# Changes to a minibinder against MraZ

The target was the transcriptional regulator MraZ from Defluviimonas.

Target sequence: MARRFRGSETFKVDAKGRVSIPAAFRRVIEASDPDWKEGLRPNIVIVYGPESQNWLDVFSMEAVFEMDEQIGMMQRGSPERLMNEELMYGQSFEAQIDDDGRLTIPQKYRDKIGLKGEAFFISAGDYFRIWTPEAYDAKAARRSAKLADQYPEDFDPRSLLPALPKG

Starting binder sequence: SRPSARELMRRIMQNPYMMNQLLDALVDDDEFAAMMRQLGAGDGDGDDEDLEELRRTFFALMAIYDAFQ

Structure prediction before any mutation:
């Protein structure tokens, strides 16, 4: 099971698109790259996704290898396999964290997600996301509005736990 | 063959990245519909009840995640 990232942090993006990686995230990336050792740059995979995705998903190499195995177990030609292949193999690129602990995000992908001055890093478990703070806040607001439409104001979400499907 | 809603849910819940993709799509009806179409859900006559079960389950998951952040 791939190592987990923990936490969130905002860093400034410079004019060349360089941004620091949270130190704890960098340690996970390094520990999760079987080819990494002191003096080398660790590898990651960045999924920029479809047109509607206004964030970046960043995977450690260990997480990528687990995803490769999971995709390989899916039925060839199935819709879920085709979707995962498009995301993980078609709408992604390899990158490295530099010696100063920074990631350079290509301008094409900065423009895609609207990244200009600040980048918000937040864990999604065995991968993490890079957002603009504004896009993250907007997504959270839409989620809250959608939930308010579906459930009464005094609703306790923990009441749903018994009704969830069991694997 | 086409998966049932229950089987599709099981596959999605075993894949955290796919789960997060669906939760991201839930905030926009057009994105959710497009994603369900891409996954083969809702193509046939008997699938409307299955789609509603999927939608309800994912909203429950989203509500739980929001409450525990």
């Amino acid at each position: 099971m791939a190592r987990r990232f923990r936490g969130s942090e905002t860093f400034k993006v410079d004019a060349k698109g360089r941004v620091s990686i949270p130190a704890a995230f960098r340690r996970v990336i390094e520990a999760s790259d079987p080819d990494w050792k002191e003096g080398l740059r660790p590898n990651i995979v960045i999924v920029y996704g479809p047109e509607s995705q206004n964030w970046l998903d960043v995977f450690s190499m260990e997480a990528v290898f687990e995803m490769d195995e999971q995709i390989g177990m899916m039925q060839r030609g199935s819709p879920e396999r085709l979707m995962n292949e498009e995301l993980m193999y078609g709408q992604s690129f390899e990158a490295q964290i530099d010696d100063d602990g920074r990631l350079t995000i290509p301008q094409k992908y900065r423009d895609k997600i609207g990244l200009k001055g600040e980048a918000f890093f937040i864990s999604a478990g065995d991968y993490f996301r890079i957002w603009t703070p504004e896009a993250y806040d907007a997504k959270a607001a839409r989620r809250s509005a959608k939930l308010a439409d579906q459930y009464p104001e005094d609703f306790d979400p923990r009441s749903l736990l018994p009704a969830l499907p069991k694997g | 063959s086409r998966p049932s809603a229950r089987e599709l849910m099981r596959r999605i819940m075993q894949n955290p990245y796919m789960m997060n993709q669906l939760l991201d799509a839930l905030v926009d009806d057009d994105e959710f519909a497009a994603m369900m179409r891409q996954l083969g859900a809702g193509d046939g006559d008997g699938d409307d009840e299955d789609l509603e079960e999927l939608r309800r389950t994912f909203f429950a998951l989203m509500a739980i995640y929001d409450a525990f952040q």

All structures and binding outcomes here are in silico predictions, not measurements.

## Trial 1: R11N and R55Y

From what the model said, R11N with R55Y likely had no effect on binding relative to the baseline (the best design so far, here the starting binder). In binder helix 1, position 11 traded a salt bridge with target E80 for a hydrogen bond. In helix 4, Y55 hydrogen-bonded to target K146, replacing an arginine that had sat near that like charge. A loss and a gain may have cancelled. Neither change was kept.

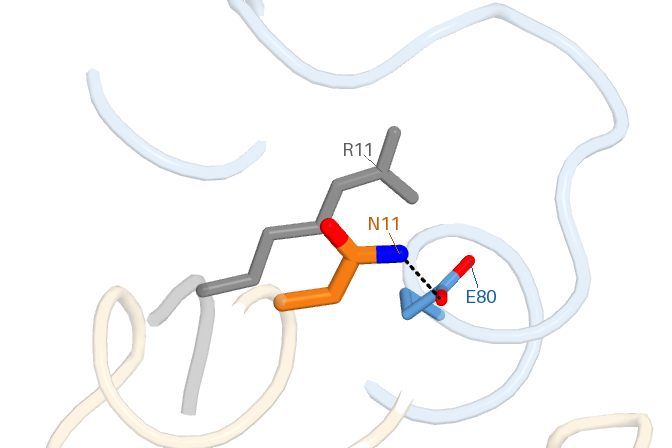
R11N beside target E80, with the old side chain gray, the new one orange and target residues blue. The close-ups each come from a single predicted structure, whose polar contacts are dashed; the text counts only contacts that most of the models share.

## Trial 2: R11Q and L26D

With R11Q and L26D in place, predicted binding was far weaker than for the baseline, and both were dropped. The model could not place the variant reliably. Binder L26, in helix 2, had only grazed target K146. Since trial 1 had tolerated losing R11's salt bridge, the aspartate was the likelier culprit, perhaps because it put a charge where the binder's fold needed a nonpolar group.

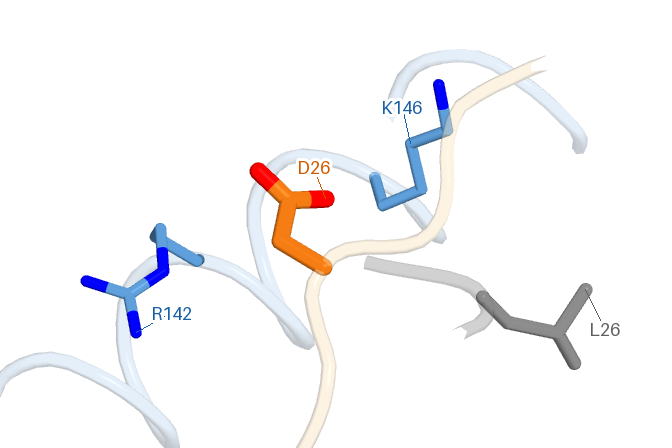
L26D near target R142 and K146, with the variant laid onto the earlier design's pose.

## Trial 3: N15L and Y17G

The N15L/Y17G variant was expected to bind far less tightly than the baseline and was discarded. No dependable complex emerged. Binder Y17, in helix 2, had hydrogen-bonded to target D57 and nestled among F59, M67, M88 and Y127, whereas loop residue N15 had made only glancing contacts. Glycine removes both ring and hydroxyl and destabilizes helices, so Y17G probably did most of the damage.

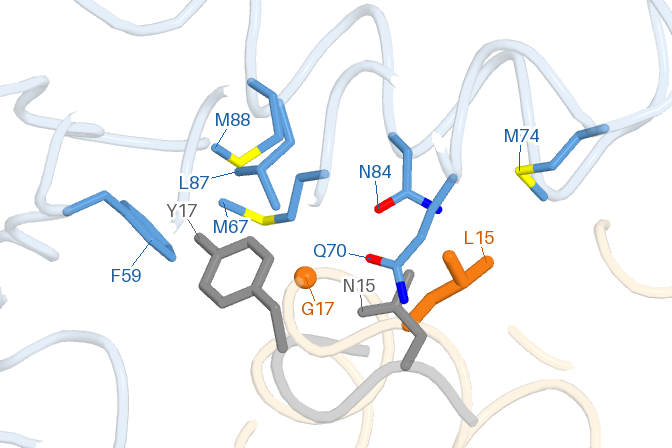
Y17G and N15L among target F59, M67, Q70, M74, N84, L87 and M88.

## Trial 4: M62L and Y65Q

According to the model, M62L with Y65Q likely enhanced binding, and the pair entered the baseline. In binder helix 4, L62 kept methionine's contacts with target R143 and L147 but lost K146. Position 65 had no lasting target contact either way, while binder M18 gained target M83. The less flexible leucine may have suited the nonpolar surface around L147, but neither change was tested alone.

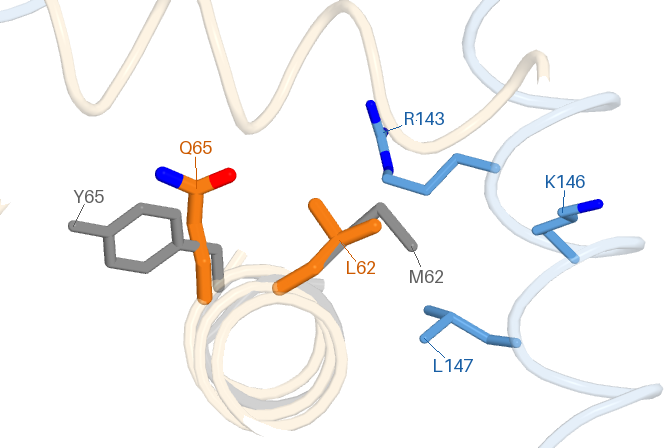
M62L and Y65Q with target R143, K146 and L147.

## Trial 5: M18L and A60P

With M18L and A60P in place, computed binding fell far below the baseline's, and neither was retained. The variant had no trustworthy pose. Binder M18, in helix 2, had rested against target E80 and M83. A60, in helix 4, had touched target L160 and made a backbone hydrogen bond to Y151. A branched leucine might have fitted poorly, or proline might have strained the helix; this trial could not distinguish the two.

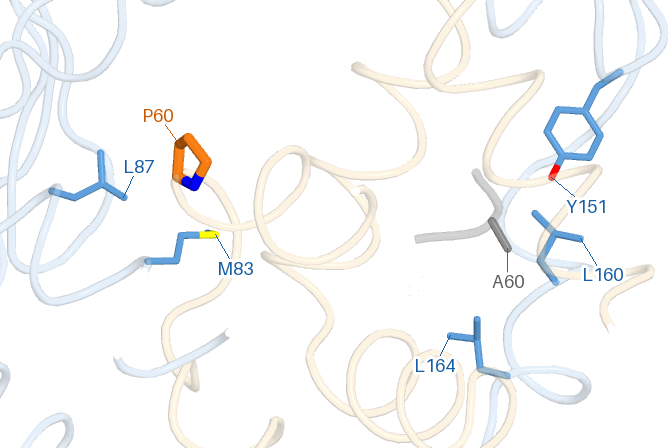
A60P near target M83, L87, Y151, L160 and L164, with the variant laid onto the earlier design's pose.

## Trial 6: N20Q and A60P

The N20Q/A60P variant was predicted to bind more tightly than the baseline and replaced it. In binder helix 2, position 20 exchanged a hydrogen bond to target Y127 for packing against R129, perhaps through glutamine's longer reach. P60 stayed against target L160 but lost the backbone bond to Y151. Binder M18 shifted from target M83 to N84, Q21 gained M83, and F59 gained L147. Proline was evidently acceptable here, which cast suspicion on M18L in trial 5.

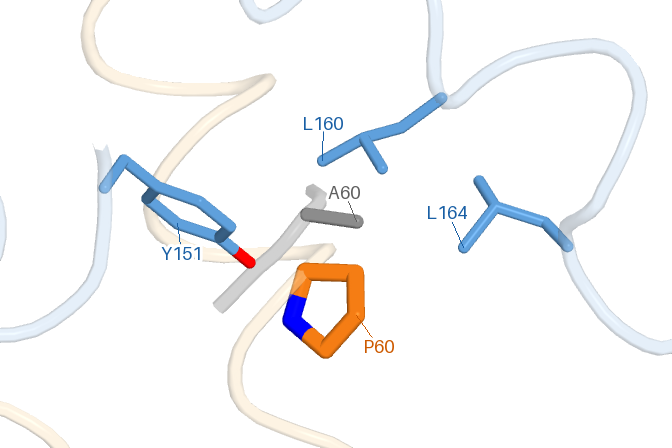
A60P with target Y151, L160 and L164.

## Trial 7: A63V and Q65T

The model suggested that A63V with Q65T left binding essentially unchanged, so the baseline stood. In binder helix 4, A63 had touched target Y151, and the bulkier valine also reached L147, P157 and L160. T65 lost glutamine's faint contact with target R143. The extra packing brought no net gain, possibly because β-branched residues such as valine and threonine are less comfortable in helices.

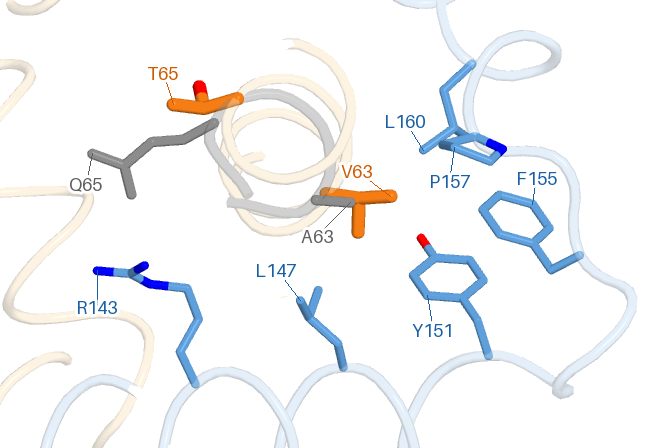
A63V and Q65T with target R143, L147, Y151, F155, P157 and L160.

## Trial 8: M18L and M19A

With M18L and M19A in place, modelled binding was far weaker than for the baseline, and the pair was rejected. Binder L18 touched target E80 and M83, where methionine had touched E80 and N84. Its helix 2 neighbor at 19 made no steady target contact in either form. Binder M9, Q20 and Q21 each lost a contact, though Y17 and D66 made new ones. Leucine may have seated the helix differently, or M19 may have supported the fold.

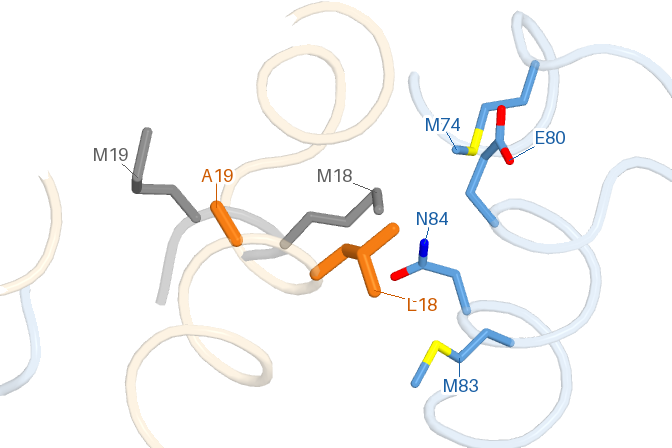
M18L and M19A with target M74, E80, M83 and N84.

## Trial 9: M18L and F59L

The M18L/F59L variant was expected to bind far less tightly than the baseline and was set aside. Its position on the target was uncertain. Binder F59, in helix 4, had spanned target K146, L147, Q150 and Y151, so shrinking it could have been costly. However, M18L had again accompanied a large decline, suggesting that the site beside target E80 and N84 preferred methionine's flexible, unbranched chain.

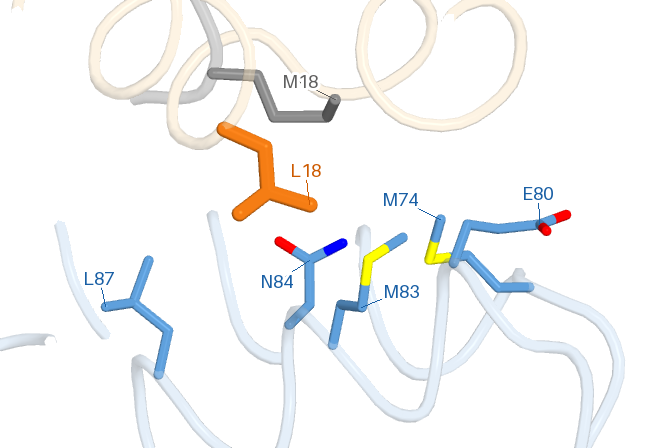
M18L with target M74, E80, M83, N84 and L87.

## Trial 10: R10N and Q69D

By the model's account, R10N with Q69D likely made no difference to binding, and neither was adopted. In binder helix 1, R10 had leaned on the target's terminal G167, while N10 only brushed P165 and K166. Binder residue 69 skimmed target R143 before and after, so the new acid formed no salt bridge, and binder D66 lost its packing against R143. Both changed positions appeared peripheral.

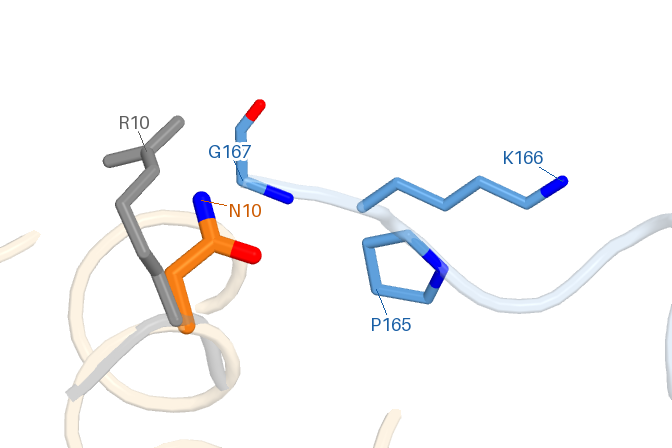
R10N near target P165, K166 and G167.

## Trial 11: D66A and A67R

With D66A and A67R in place, predicted binding was about the same, and the baseline was unchanged. In binder helix 4, D66 had lain against target R143 and L147, whereas alanine scarcely reached L147. R67 kept alanine's contact with target P157, and binder I64 lost L160. This end of the helix seemed to accept considerable differences in size and charge.

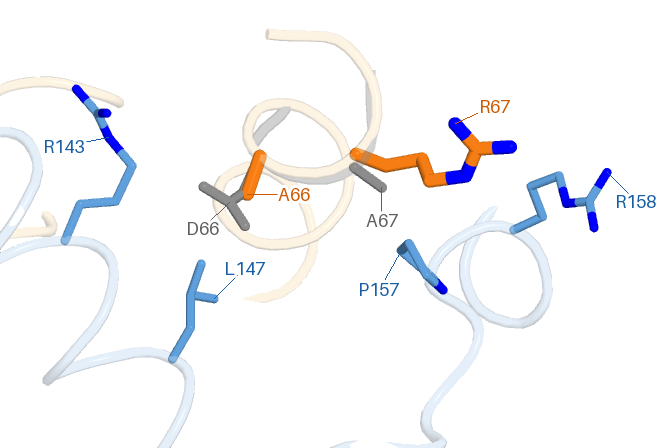
D66A and A67R with target R143, L147, P157 and R158.

## Trial 12: R10F and F68V

The R10F/F68V variant was expected to bind as well as the baseline and was not carried forward. Binder position 10 lost its contact with target G167, and position 68, at the end of helix 4, lost the ring that had lain against target R158. Neither new side chain found a steady partner, suggesting that the old contacts had contributed little.

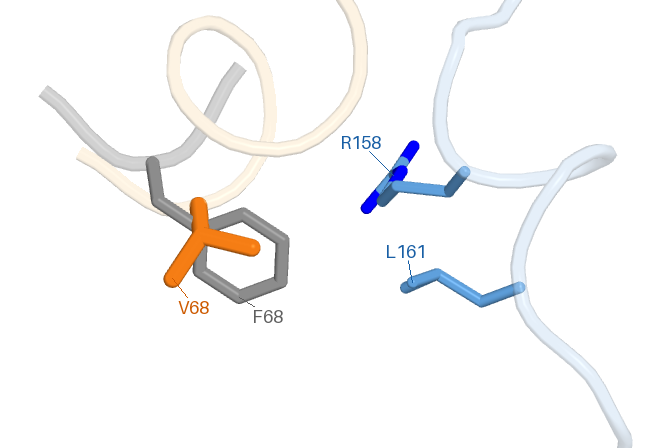
F68V near target R158 and L161.

## Trial 13: R10F and F68L

From what the model said, R10F with F68L likely had no effect on binding, and the baseline remained. Binder F10 again made no lasting target contact. L68 reached farther than valine had, but only grazed target R158. The matching outcomes suggested that an aromatic ring was dispensable at 68.

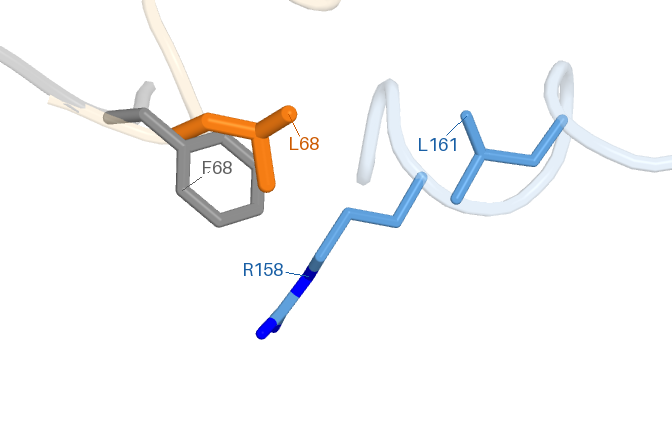
F68L near target R158 and L161.

## Trial 14: Q14A and F59L

With Q14A and F59L in place, predicted binding was stronger, and this variant became the baseline. In binder helix 1, Q14 had had no steady partner, but alanine tucked against target M74 and E80. Nearby, binder R11 gained target P79 and N15 hydrogen-bonded to Q70, as though the smaller residue let the helix settle closer. Binder L59 kept target Q150 and Y151 but released K146 and L147, and L39 lost E80 and M83. The credit could not be divided, but F59L now looked unlikely to explain trial 9.

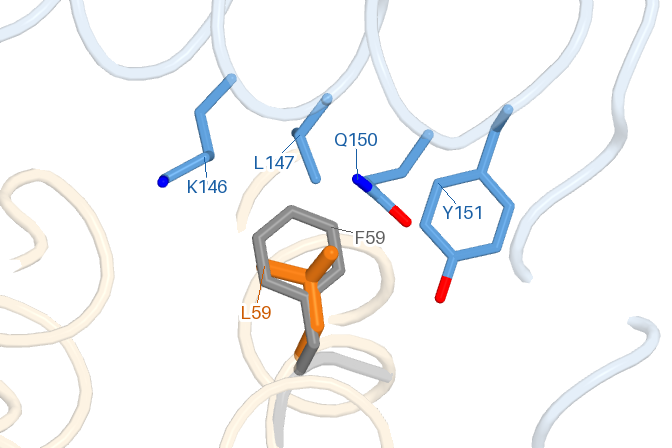
F59L with target K146, L147, Q150 and Y151.

## Trial 15: S4T and L61E

The S4T/L61E variant was predicted to bind as well as the baseline and was not kept. Neither binder position, 4 in the opening loop or 61 in helix 4, held a steady target contact before or after, which may explain why a new charge was tolerated. Elsewhere, gains that included a salt bridge from binder D66 to target R143 came with lost packing against target L87 and Y151.

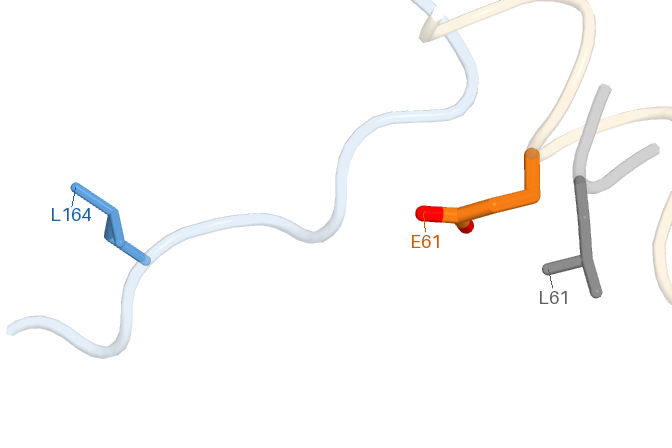
L61E near target L164.

## Trial 16: A14Q and L62R

The model indicated that A14Q with L62R likely diminished binding greatly, and both were dropped. Restoring the binder's Q14 removed the contacts with target M74 and E80, while binder R11 lost P79 and N15 lost its hydrogen bond to N84. Binder R62 gave up target L147 and brought a positive charge next to R143. Crowding at 14 and repulsion at 62 were both plausible causes.

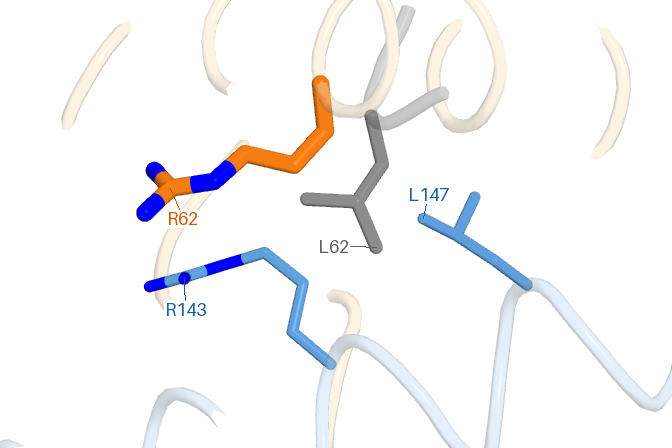
L62R with target R143 and L147.

## Trial 17: M18L and L61E

With M18L and L61E in place, computed binding was weaker than for the baseline, so neither was retained. Binder M18 had spanned target E80, M83 and N84, but leucine missed N84. Binder A14 and R11 also lost packing, although L39 and A63 gained some. E61 had no steady target contact and had been tolerated in trial 15, making M18L the probable cause.

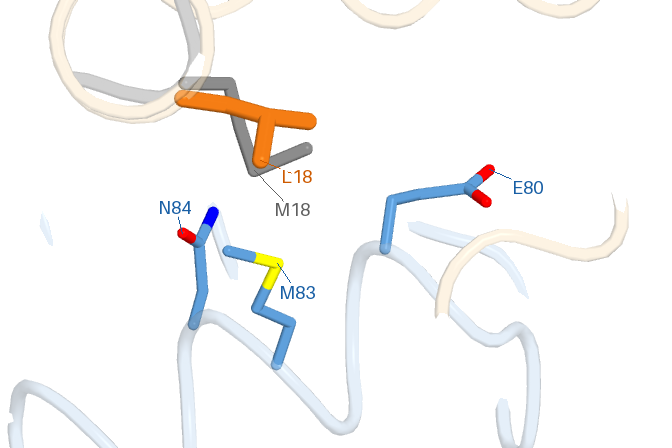
M18L with target E80, M83 and N84.

## Trial 18: M18L and M36A

The M18L/M36A variant was expected to bind less tightly than the baseline and was discarded. Position 36, in binder helix 3, had no lasting target contact as either residue. Binder L18 again missed target N84, R11 lost P79 and its salt bridge to E80, and A14 lost M74. Despite gains at binder L39 and D66, the pattern suggested that leucine at 18 unsettled neighboring helix 1.

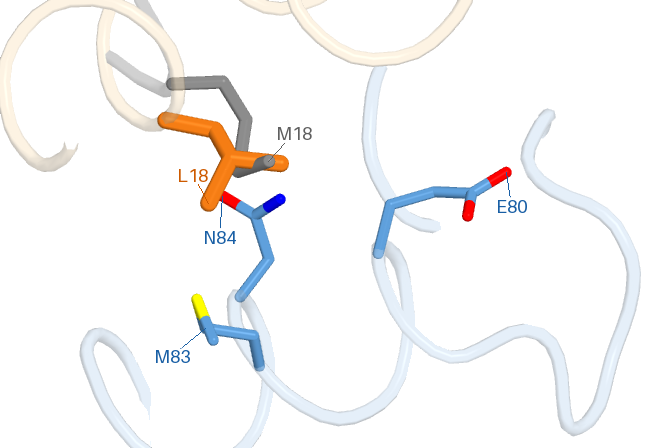
M18L beside target E80, M83 and N84.

## Trial 19: M18L and L51V

According to the model, M18L with L51V likely diminished binding sharply, and the baseline stood. No reliable pose was found. Binder L51, in helix 4, had made no steady target contact, so any harm from valine probably came through the binder's fold. That may have compounded the loss of methionine against target E80, M83 and N84.

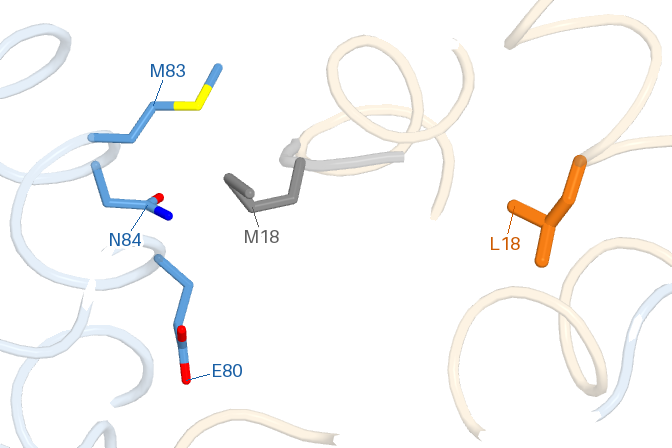
M18L near target E80, M83 and N84, with the variant laid onto the earlier design's pose.

## The final design

The best design came from trial 14 and carried Q14A, N20Q, F59L, A60P, M62L and Y65Q. It was predicted to bind far better than the starting binder, with a confidently modelled interface.

Final binder sequence: SRPSARELMRRIMANPYMMQQLLDALVDDDEFAAMMRQLGAGDGDGDDEDLEELRRTFLPLLAIQDAFQ

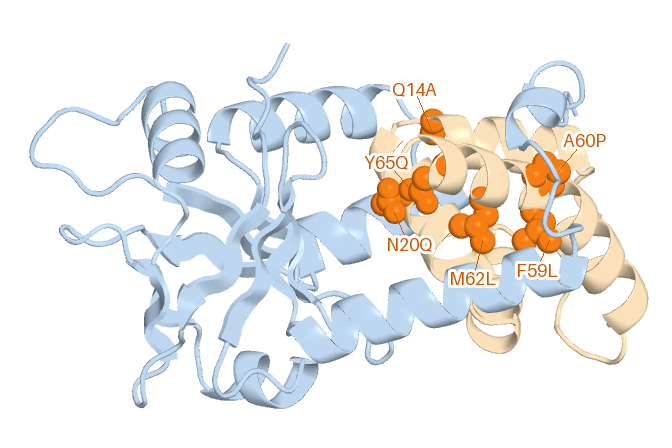
The whole final complex, with the target pale blue, the binder pale orange and side chains that differ from the start as orange spheres.

## What MraZ wants from a binder

The predictions favored a tyrosine at binder position 17, with its ring among target F59, M67, L87, M88 and Y127 and a hydrogen bond to D57. Beside it, they favored methionine at 18 against target E80, M83 and N84, and a small residue at 14 against M74 and E80. The best design also used binder N15 to hydrogen-bond with target Q70 and N84, and Q20 to reach R129.

Along helix 4, the favored combination was nonpolar: binder L59, P60 and L62 against target Q150, Y151, L160 and L147. Salt bridges completed the modelled interface, pairing binder R10 and R11 with target E80, and binder D24, D28, D29 and E31 with target R129, R142, K146 and K139, respectively. Those acids were never varied. Binder positions 10, 61 and 66 to 69 tolerated the substitutions tried, and extra packing at 63 brought no net gain.

The predictions most consistently disfavored leucine at 18, since every variant containing it fared worse. Glycine at 17, aspartate at 26, and glutamine at 14 combined with arginine at 62 also looked worth avoiding, though each was seen only as part of a paired change.